# A helical minibinder for an Arthrobacter nuclear transport factor 2 family protein

The surface this binder covered stretched across the helices and strands of a nuclear transport factor 2 family protein from Arthrobacter. It was rich in aromatic and aliphatic side chains, with charged residues scattered among them.

The target sequence: MQALIEGDLATLAQLCDDRLVYTHSVGRRDSKESLLESLRSGTVRYHRMKHDLEEVLQVGDGAWISGRMCAEITSRGQRRQLDTLTTSVWIRPGCDWKLLAFHTTTRAD

The starting binder, of 92 residues: GLRKQIRSQKRILRYAIRILEELEEYEEFEEDEDLKETKKIAKKMLKMLDKLEKDENLNSRPVMVFLAIVAQIAMLLFMQIQALKLKIKEKQ

Predicted complex (target, then binder):
Amino acid sequence: MQALIEGDLATLAQLCDDRLVYTHSVGRRDSKESLLESLRSGTVRYHRMKHDLEEVLQVGDGAWISGRMCAEITSRGQRRQLDTLTTSVWIRPGCDWKLLAFHTTTRAD
Amino acid sequence: GLRKQIRSQKRILRYAIRILEELEEYEEFEEDEDLKETKKIAKKMLKMLDKLEKDENLNSRPVMVFLAIVAQIAMLLFMQIQALKLKIKEKQ
Repeated sequence: MQALIEGDLATLAQLCDDRLVYTHSVGRRDSKESLLESLRSGTVRYHRMKHDLEEVLQVGDGAWISGRMCAEITSRGQRRQLDTLTTSVWIRPGCDWKLLAFHTTTRAD
Repeated sequence: GLRKQIRSQKRILRYAIRILEELEEYEEFEEDEDLKETKKIAKKMLKMLDKLEKDENLNSRPVMVFLAIVAQIAMLLFMQIQALKLKIKEKQ
């Protein structure tokens, strides 16, 4: 159990650029370090998540992915149902894609 | 190159599948549809990467786009895996 916990967060860290800006739909931002800590501690938990990708645009070594994320989360002790539009930006500073930005906003009906 | 990136992402997905299979051994997940769906997604991506690795005529541009999609799915998988693991920790 302990090794599995450390290994999955290390894998997530590998997928993120050190300059990551993660914007939550409630208007709060995390860096790579604060995002990983909130996941480690359970301050933010993604219980259920469905992510529908809508567009992918590649320009050079960058990729922009837009989509819709429906999720059930716990955030700071509160259970929430999310329905958001998402934009992510991925870069390849070496050979592997790394997340540079992830931005969510609550859908308007 | 490109095949090295494919192999790197395959390792990530195999690791996710291994974690999910270990989590399935817990009674808490006997009928957990989130875990089943998460594992299906990981296995589907792994199969597609297997086919790409064996393809002698890789076109780098569409393959690079697909690898970005796989990276995003992997990120979301590991965020959800963390939540599943914390469920077990809380019951111990």

Nothing here was measured in a lab; every structure and outcome was computed. At the start, the binder's fourth helix supplied most of the contacts, from M64 beside target W97 to E90, which paired with target R45. A script chose the mutations, building each variant on the running best.

## L86Q

What L86Q produced was much weaker predicted binding. Both side chains lay against target R45, but elsewhere the binder lost a hydrogen bond to target H51 and packing against Y22 and L39. Perhaps a polar amide suited the hydrocarbon stem of arginine less well than leucine did. We stayed with the starting design.

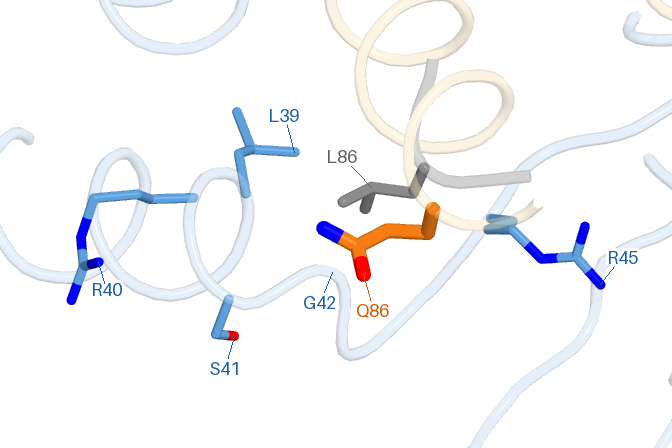
L86Q near target L39 and R45, with the old side chain gray, the new one orange and target residues blue. The close-ups each come from a single predicted structure, whose polar contacts are dashed; the description keeps to bonds found in a majority of the models.

## Q5N and E90R

Following Q5N and E90R, the modelled complex was less stable. In the first helix, N5 kept glutamine's contacts with target C95 and added a hydrogen bond to D96. In the fourth, R90 gave up the salt bridge to target R45. That loss was the likelier culprit, though neither mutation was tested alone. Both were dropped.

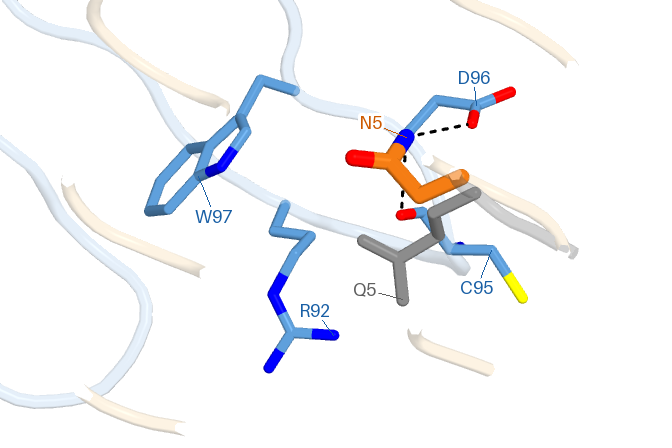
Q5N beside target C95 and D96.

## A71V

Evaluating A71V suggested far poorer binding. Alanine in the fourth helix had rested on target W90. Valine reached W97 too, but binder M64 lost its backbone hydrogen bond to that residue. A branched side chain may have been too bulky here, and we kept alanine.

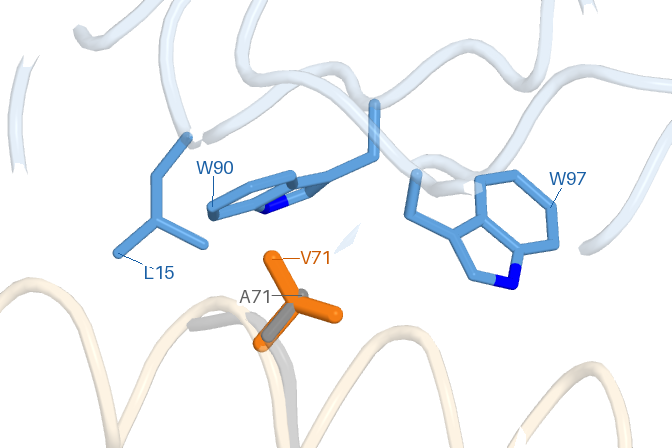
A71V with target W90 and W97.

## R61E, A83S, K85R and E90K

Together, R61E, A83S, K85R and E90K likely disfavored complex formation, and strongly. Binder position 61 only grazed target Q58 either way. S83 gained a hydrogen bond to the backbone of target Y46 but left R45. R85 kept the salt bridge to target D8 while losing I5 and a hydrogen bond to L4. K90 put a positive charge near target R45, so repulsion plausibly contributed. None was kept.

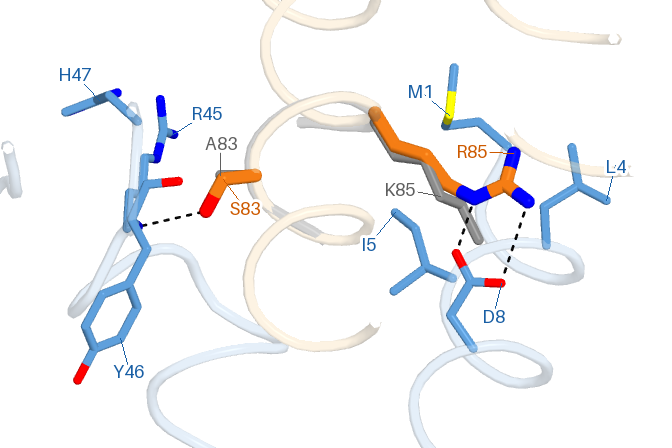
K85R and A83S with target L4, I5, D8, R45 and Y46.

## Q82H

At first pass, Q82H seemed to help predicted binding. Histidine preserved glutamine's contact with target L9 and its hydrogen bond to the L39 backbone. It also touched target R40 and hydrogen-bonded to D8. A ring that can both pack and bond apparently suited this partly polar spot. This variant became the running best.

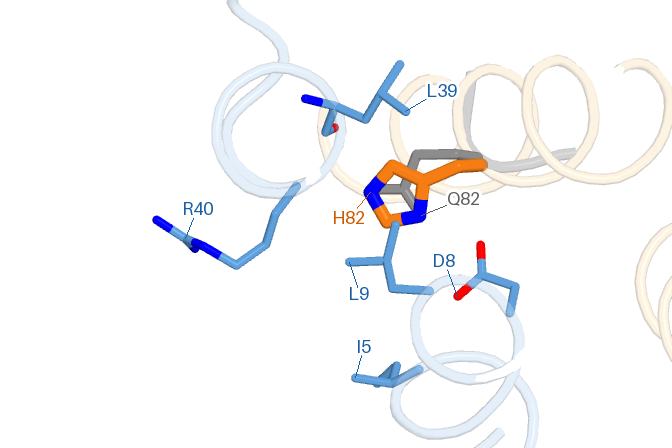
Q82H among target D8, L9, L39 and R40.

## K39L and L76Y

What K39L and L76Y produced was tighter predicted binding. Binder position 39, in the third helix, had no lasting target contact before or after. At position 76, leucine had touched target M49 and H51, and tyrosine extended that to M69 and F102. The larger ring probably filled this hydrophobic space better, although the pair was never separated. Both were carried forward.

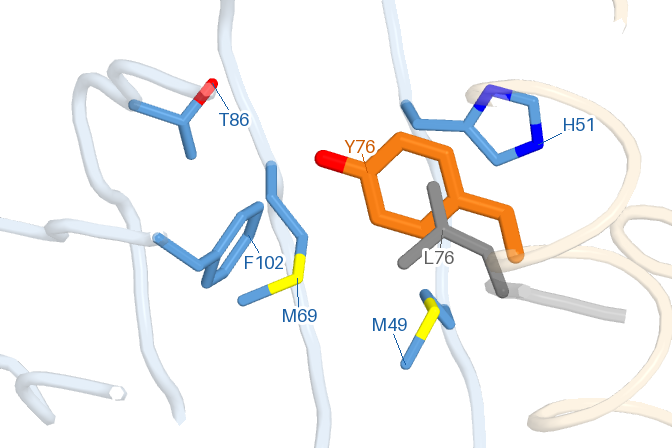
L76Y with target M49, H51, M69 and F102.

## M75F

Following M75F, the modelled complex was about equally stable. Phenylalanine, midway along the fourth helix, held on to target W90 and L99 and exchanged F102 for L12 and Y22. One hydrophobic fit seemed about as good as the other, and the running best stood.

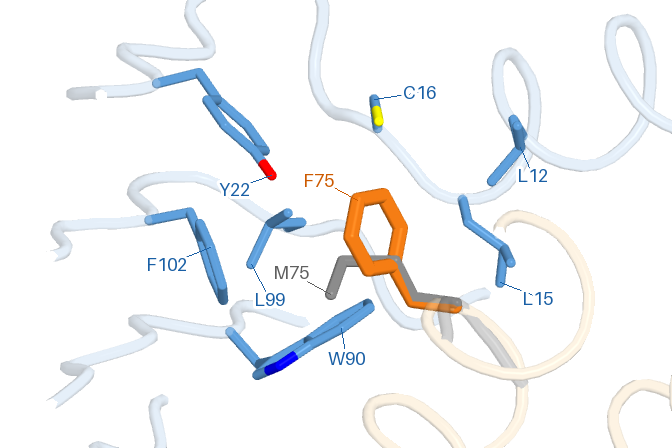
M75F among target L12, Y22, W90, L99 and F102.

## I81Q

Evaluating I81Q suggested essentially unchanged binding. Isoleucine had only brushed target D8, whereas glutamine hydrogen-bonded to it. But binder H82 lost a hydrogen bond to the same aspartate, so the gain may have been merely a swap. It was not adopted.

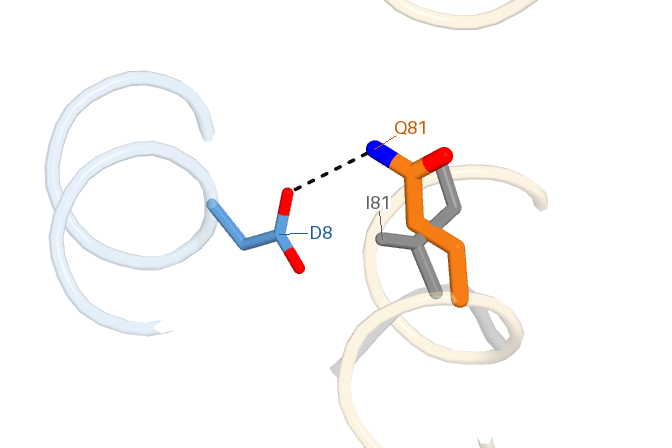
I81Q beside target D8.

## D32S and L86Y

D32S with L86Y likely disfavored complex formation. In a binder loop, serine gave up aspartate's faint contacts with target H47 and R48. Y86 stayed on target R45, reached G42 and hydrogen-bonded to the S41 backbone. Meanwhile, the binder's third helix lost contacts with target M49, K50 and H51, which may have outweighed those gains. We kept neither.

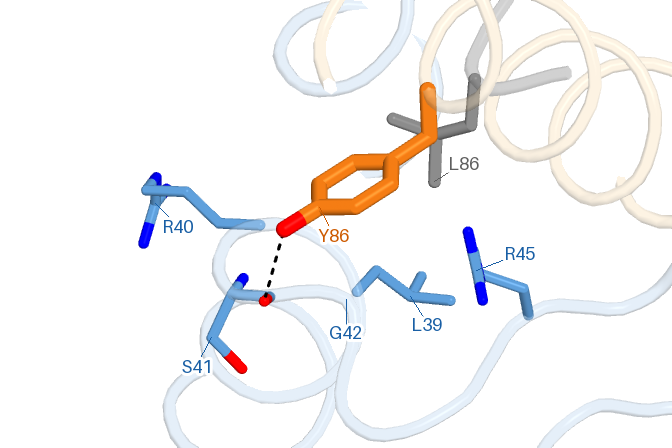
L86Y with target S41, G42 and R45.

## M64D and L86M

At first pass, M64D with L86M looked neutral for predicted binding. Near the start of the fourth helix, aspartate traded methionine's contacts with target Q58 and D61 for a salt bridge to R92. M86 lay on target R45 as leucine had, consistent with a preference for an aliphatic side chain there. The running best was unchanged.

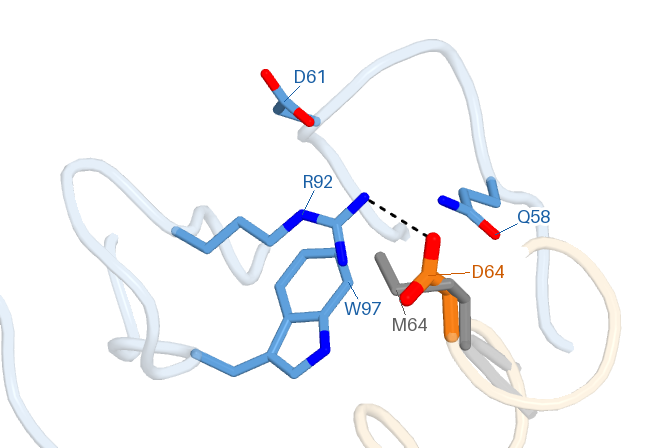
M64D with target Q58, D61 and R92.

## I88V

What I88V produced was practically unaltered predicted binding. Late in the fourth helix, isoleucine had just grazed target M1, and valine settled against it. Either branched side chain appeared adequate, and isoleucine stayed.

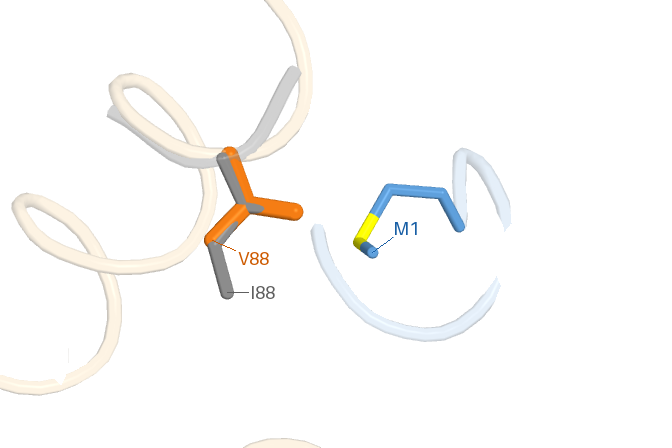
I88V beside target M1.

## Q5T and D34R

Following Q5T and D34R, the modelled complex was less stable. T5 replaced a hydrogen bond to target W97 with bonds to R92 and the C95 backbone. In the third helix, R34 bonded to the backbone of target H47 but lost aspartate's salt bridge to R48 and its contacts with M49 and K50. Reversing the charge beside that basic stretch was a plausible cause. Both were discarded.

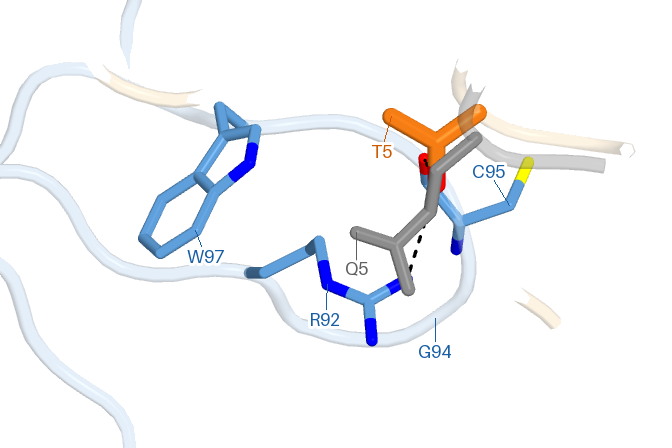
Q5T with target R92, C95 and W97.

## Q5P, S8F, M75F and K85I

Evaluating Q5P, S8F, M75F and K85I together suggested better binding. P5 stayed on target C95 but lost the hydrogen bond to W97. F8, also in the first helix, replaced serine's bond to target D96 with packing against Q14 and D96. F75 touched target L12, C16, Y22, W90 and L99. I85 gave up lysine's salt bridge to target D8 and lay against M1, L4 and I5.

The broad trade was polar bonds for nonpolar packing. Since M75F alone had been neutral, the gain presumably needed one or more of the others. All four entered the running best.

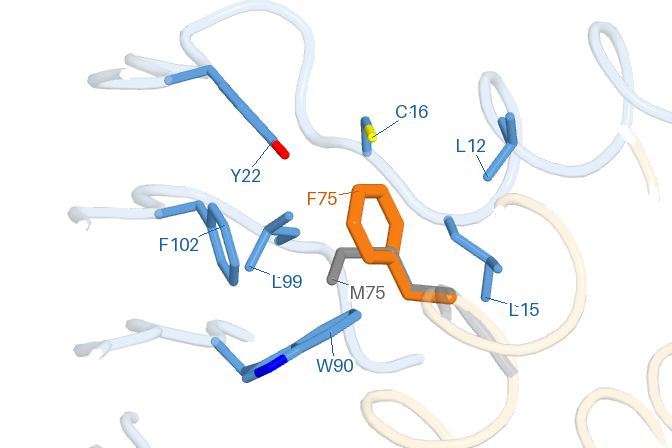
M75F among target L12, C16, Y22, W90 and L99.

## M64D, A71S, Q72Y and A83I

M64D, A71S, Q72Y and A83I, combined, likely left complex formation about as it was. D64 formed a salt bridge with target R92 and hydrogen bonds to Q58 and W97. S71, smaller than the valine tried earlier, bonded to the backbone of target W97. Y72 kept glutamine's packing but lost its hydrogen bonds to target S88 and W90, while I83 added contact with R48. Gains and losses may have cancelled, and none was retained.

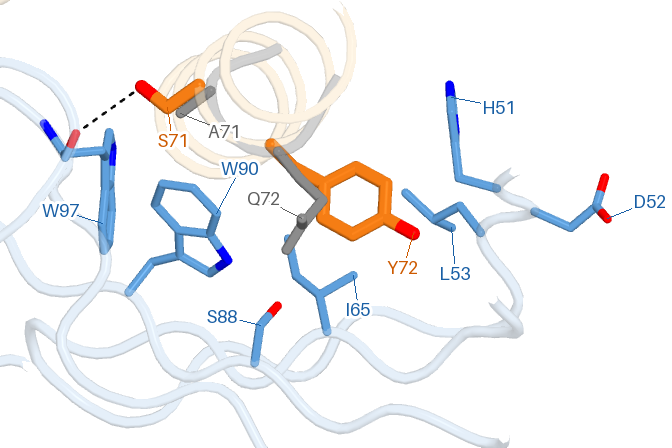
Q72Y and A71S with target L53, I65, S88, W90 and W97.

## E22G and D34L

At first pass, E22G with D34L seemed to hurt predicted binding. G22 lost a faint contact with target L4, and glycine may also have loosened the first helix. L34 touched target R48 but could form no salt bridge. As in the D34R variant, binder T38 lost its hold on target H51, hinting that aspartate helped position the third helix. Both were dropped.

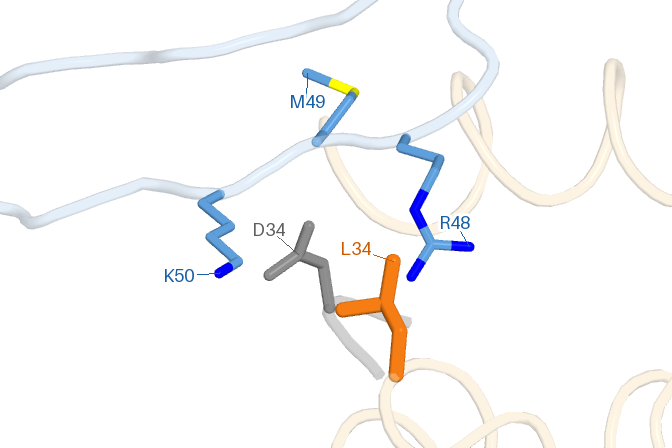
D34L beside target R48, M49 and K50.

## F75L, Y76F, L86M and Q92R

What F75L, Y76F, L86M and Q92R produced was roughly unaltered predicted binding. L75 retained only target W90 and L99. F76 kept all of tyrosine's partners, suggesting that the ring mattered more than the hydroxyl. M86 held target R45 but lost I5, and at the binder's tip, R92 gave up a glancing contact with target M1. The running best stood.

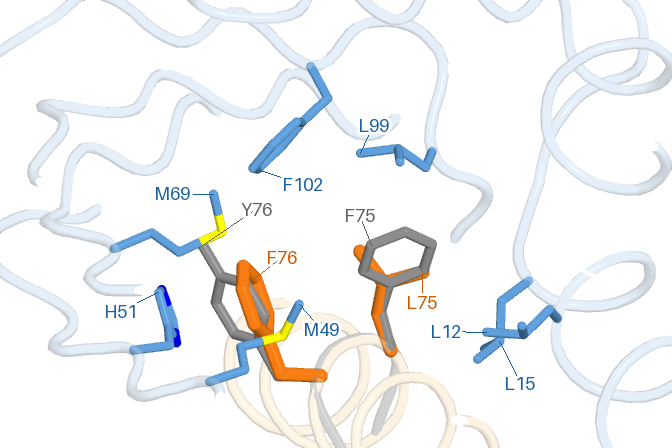
Y76F and F75L with target L12, M49, H51, M69, L99 and F102.

## The final design

The best design overall carried Q5P, S8F, K39L, M75F, L76Y, Q82H and K85I. It was predicted to bind far better than the start, with a confidently modelled interface.

Its sequence: GLRKPIRFQKRILRYAIRILEELEEYEEFEEDEDLKETLKIAKKMLKMLDKLEKDENLNSRPVMVFLAIVAQIAFYLFMQIHALILKIKEKQ

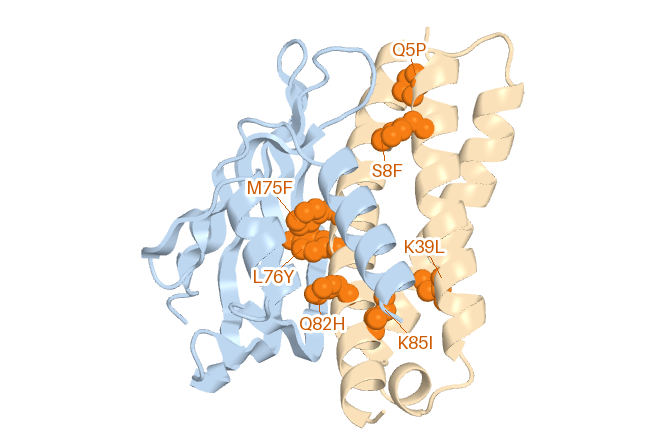
The final complex, with the target pale blue, the binder pale orange and side chains that differ from the start as orange spheres.

## What this target wanted

The predictions favored an interface carried by the binder's fourth helix. That meant a small residue at 71 against target W90, a hydrophobic one at 75, and an aromatic ring at 76 reaching target M69 and F102. Histidine at 82, between target D8 and L39, was the only improvement traced to a single mutation. Leucine or methionine suited 86. Proline at 5, phenylalanine at 8 and isoleucine at 85 were favored only as part of a group.

Around that core, the predictions favored acidic binder residues at 34 and 90, facing target R48 and R45, though the evidence came from combined mutations. They argued against a positive charge at either position, against valine at 71, and against glutamine or possibly tyrosine at 86.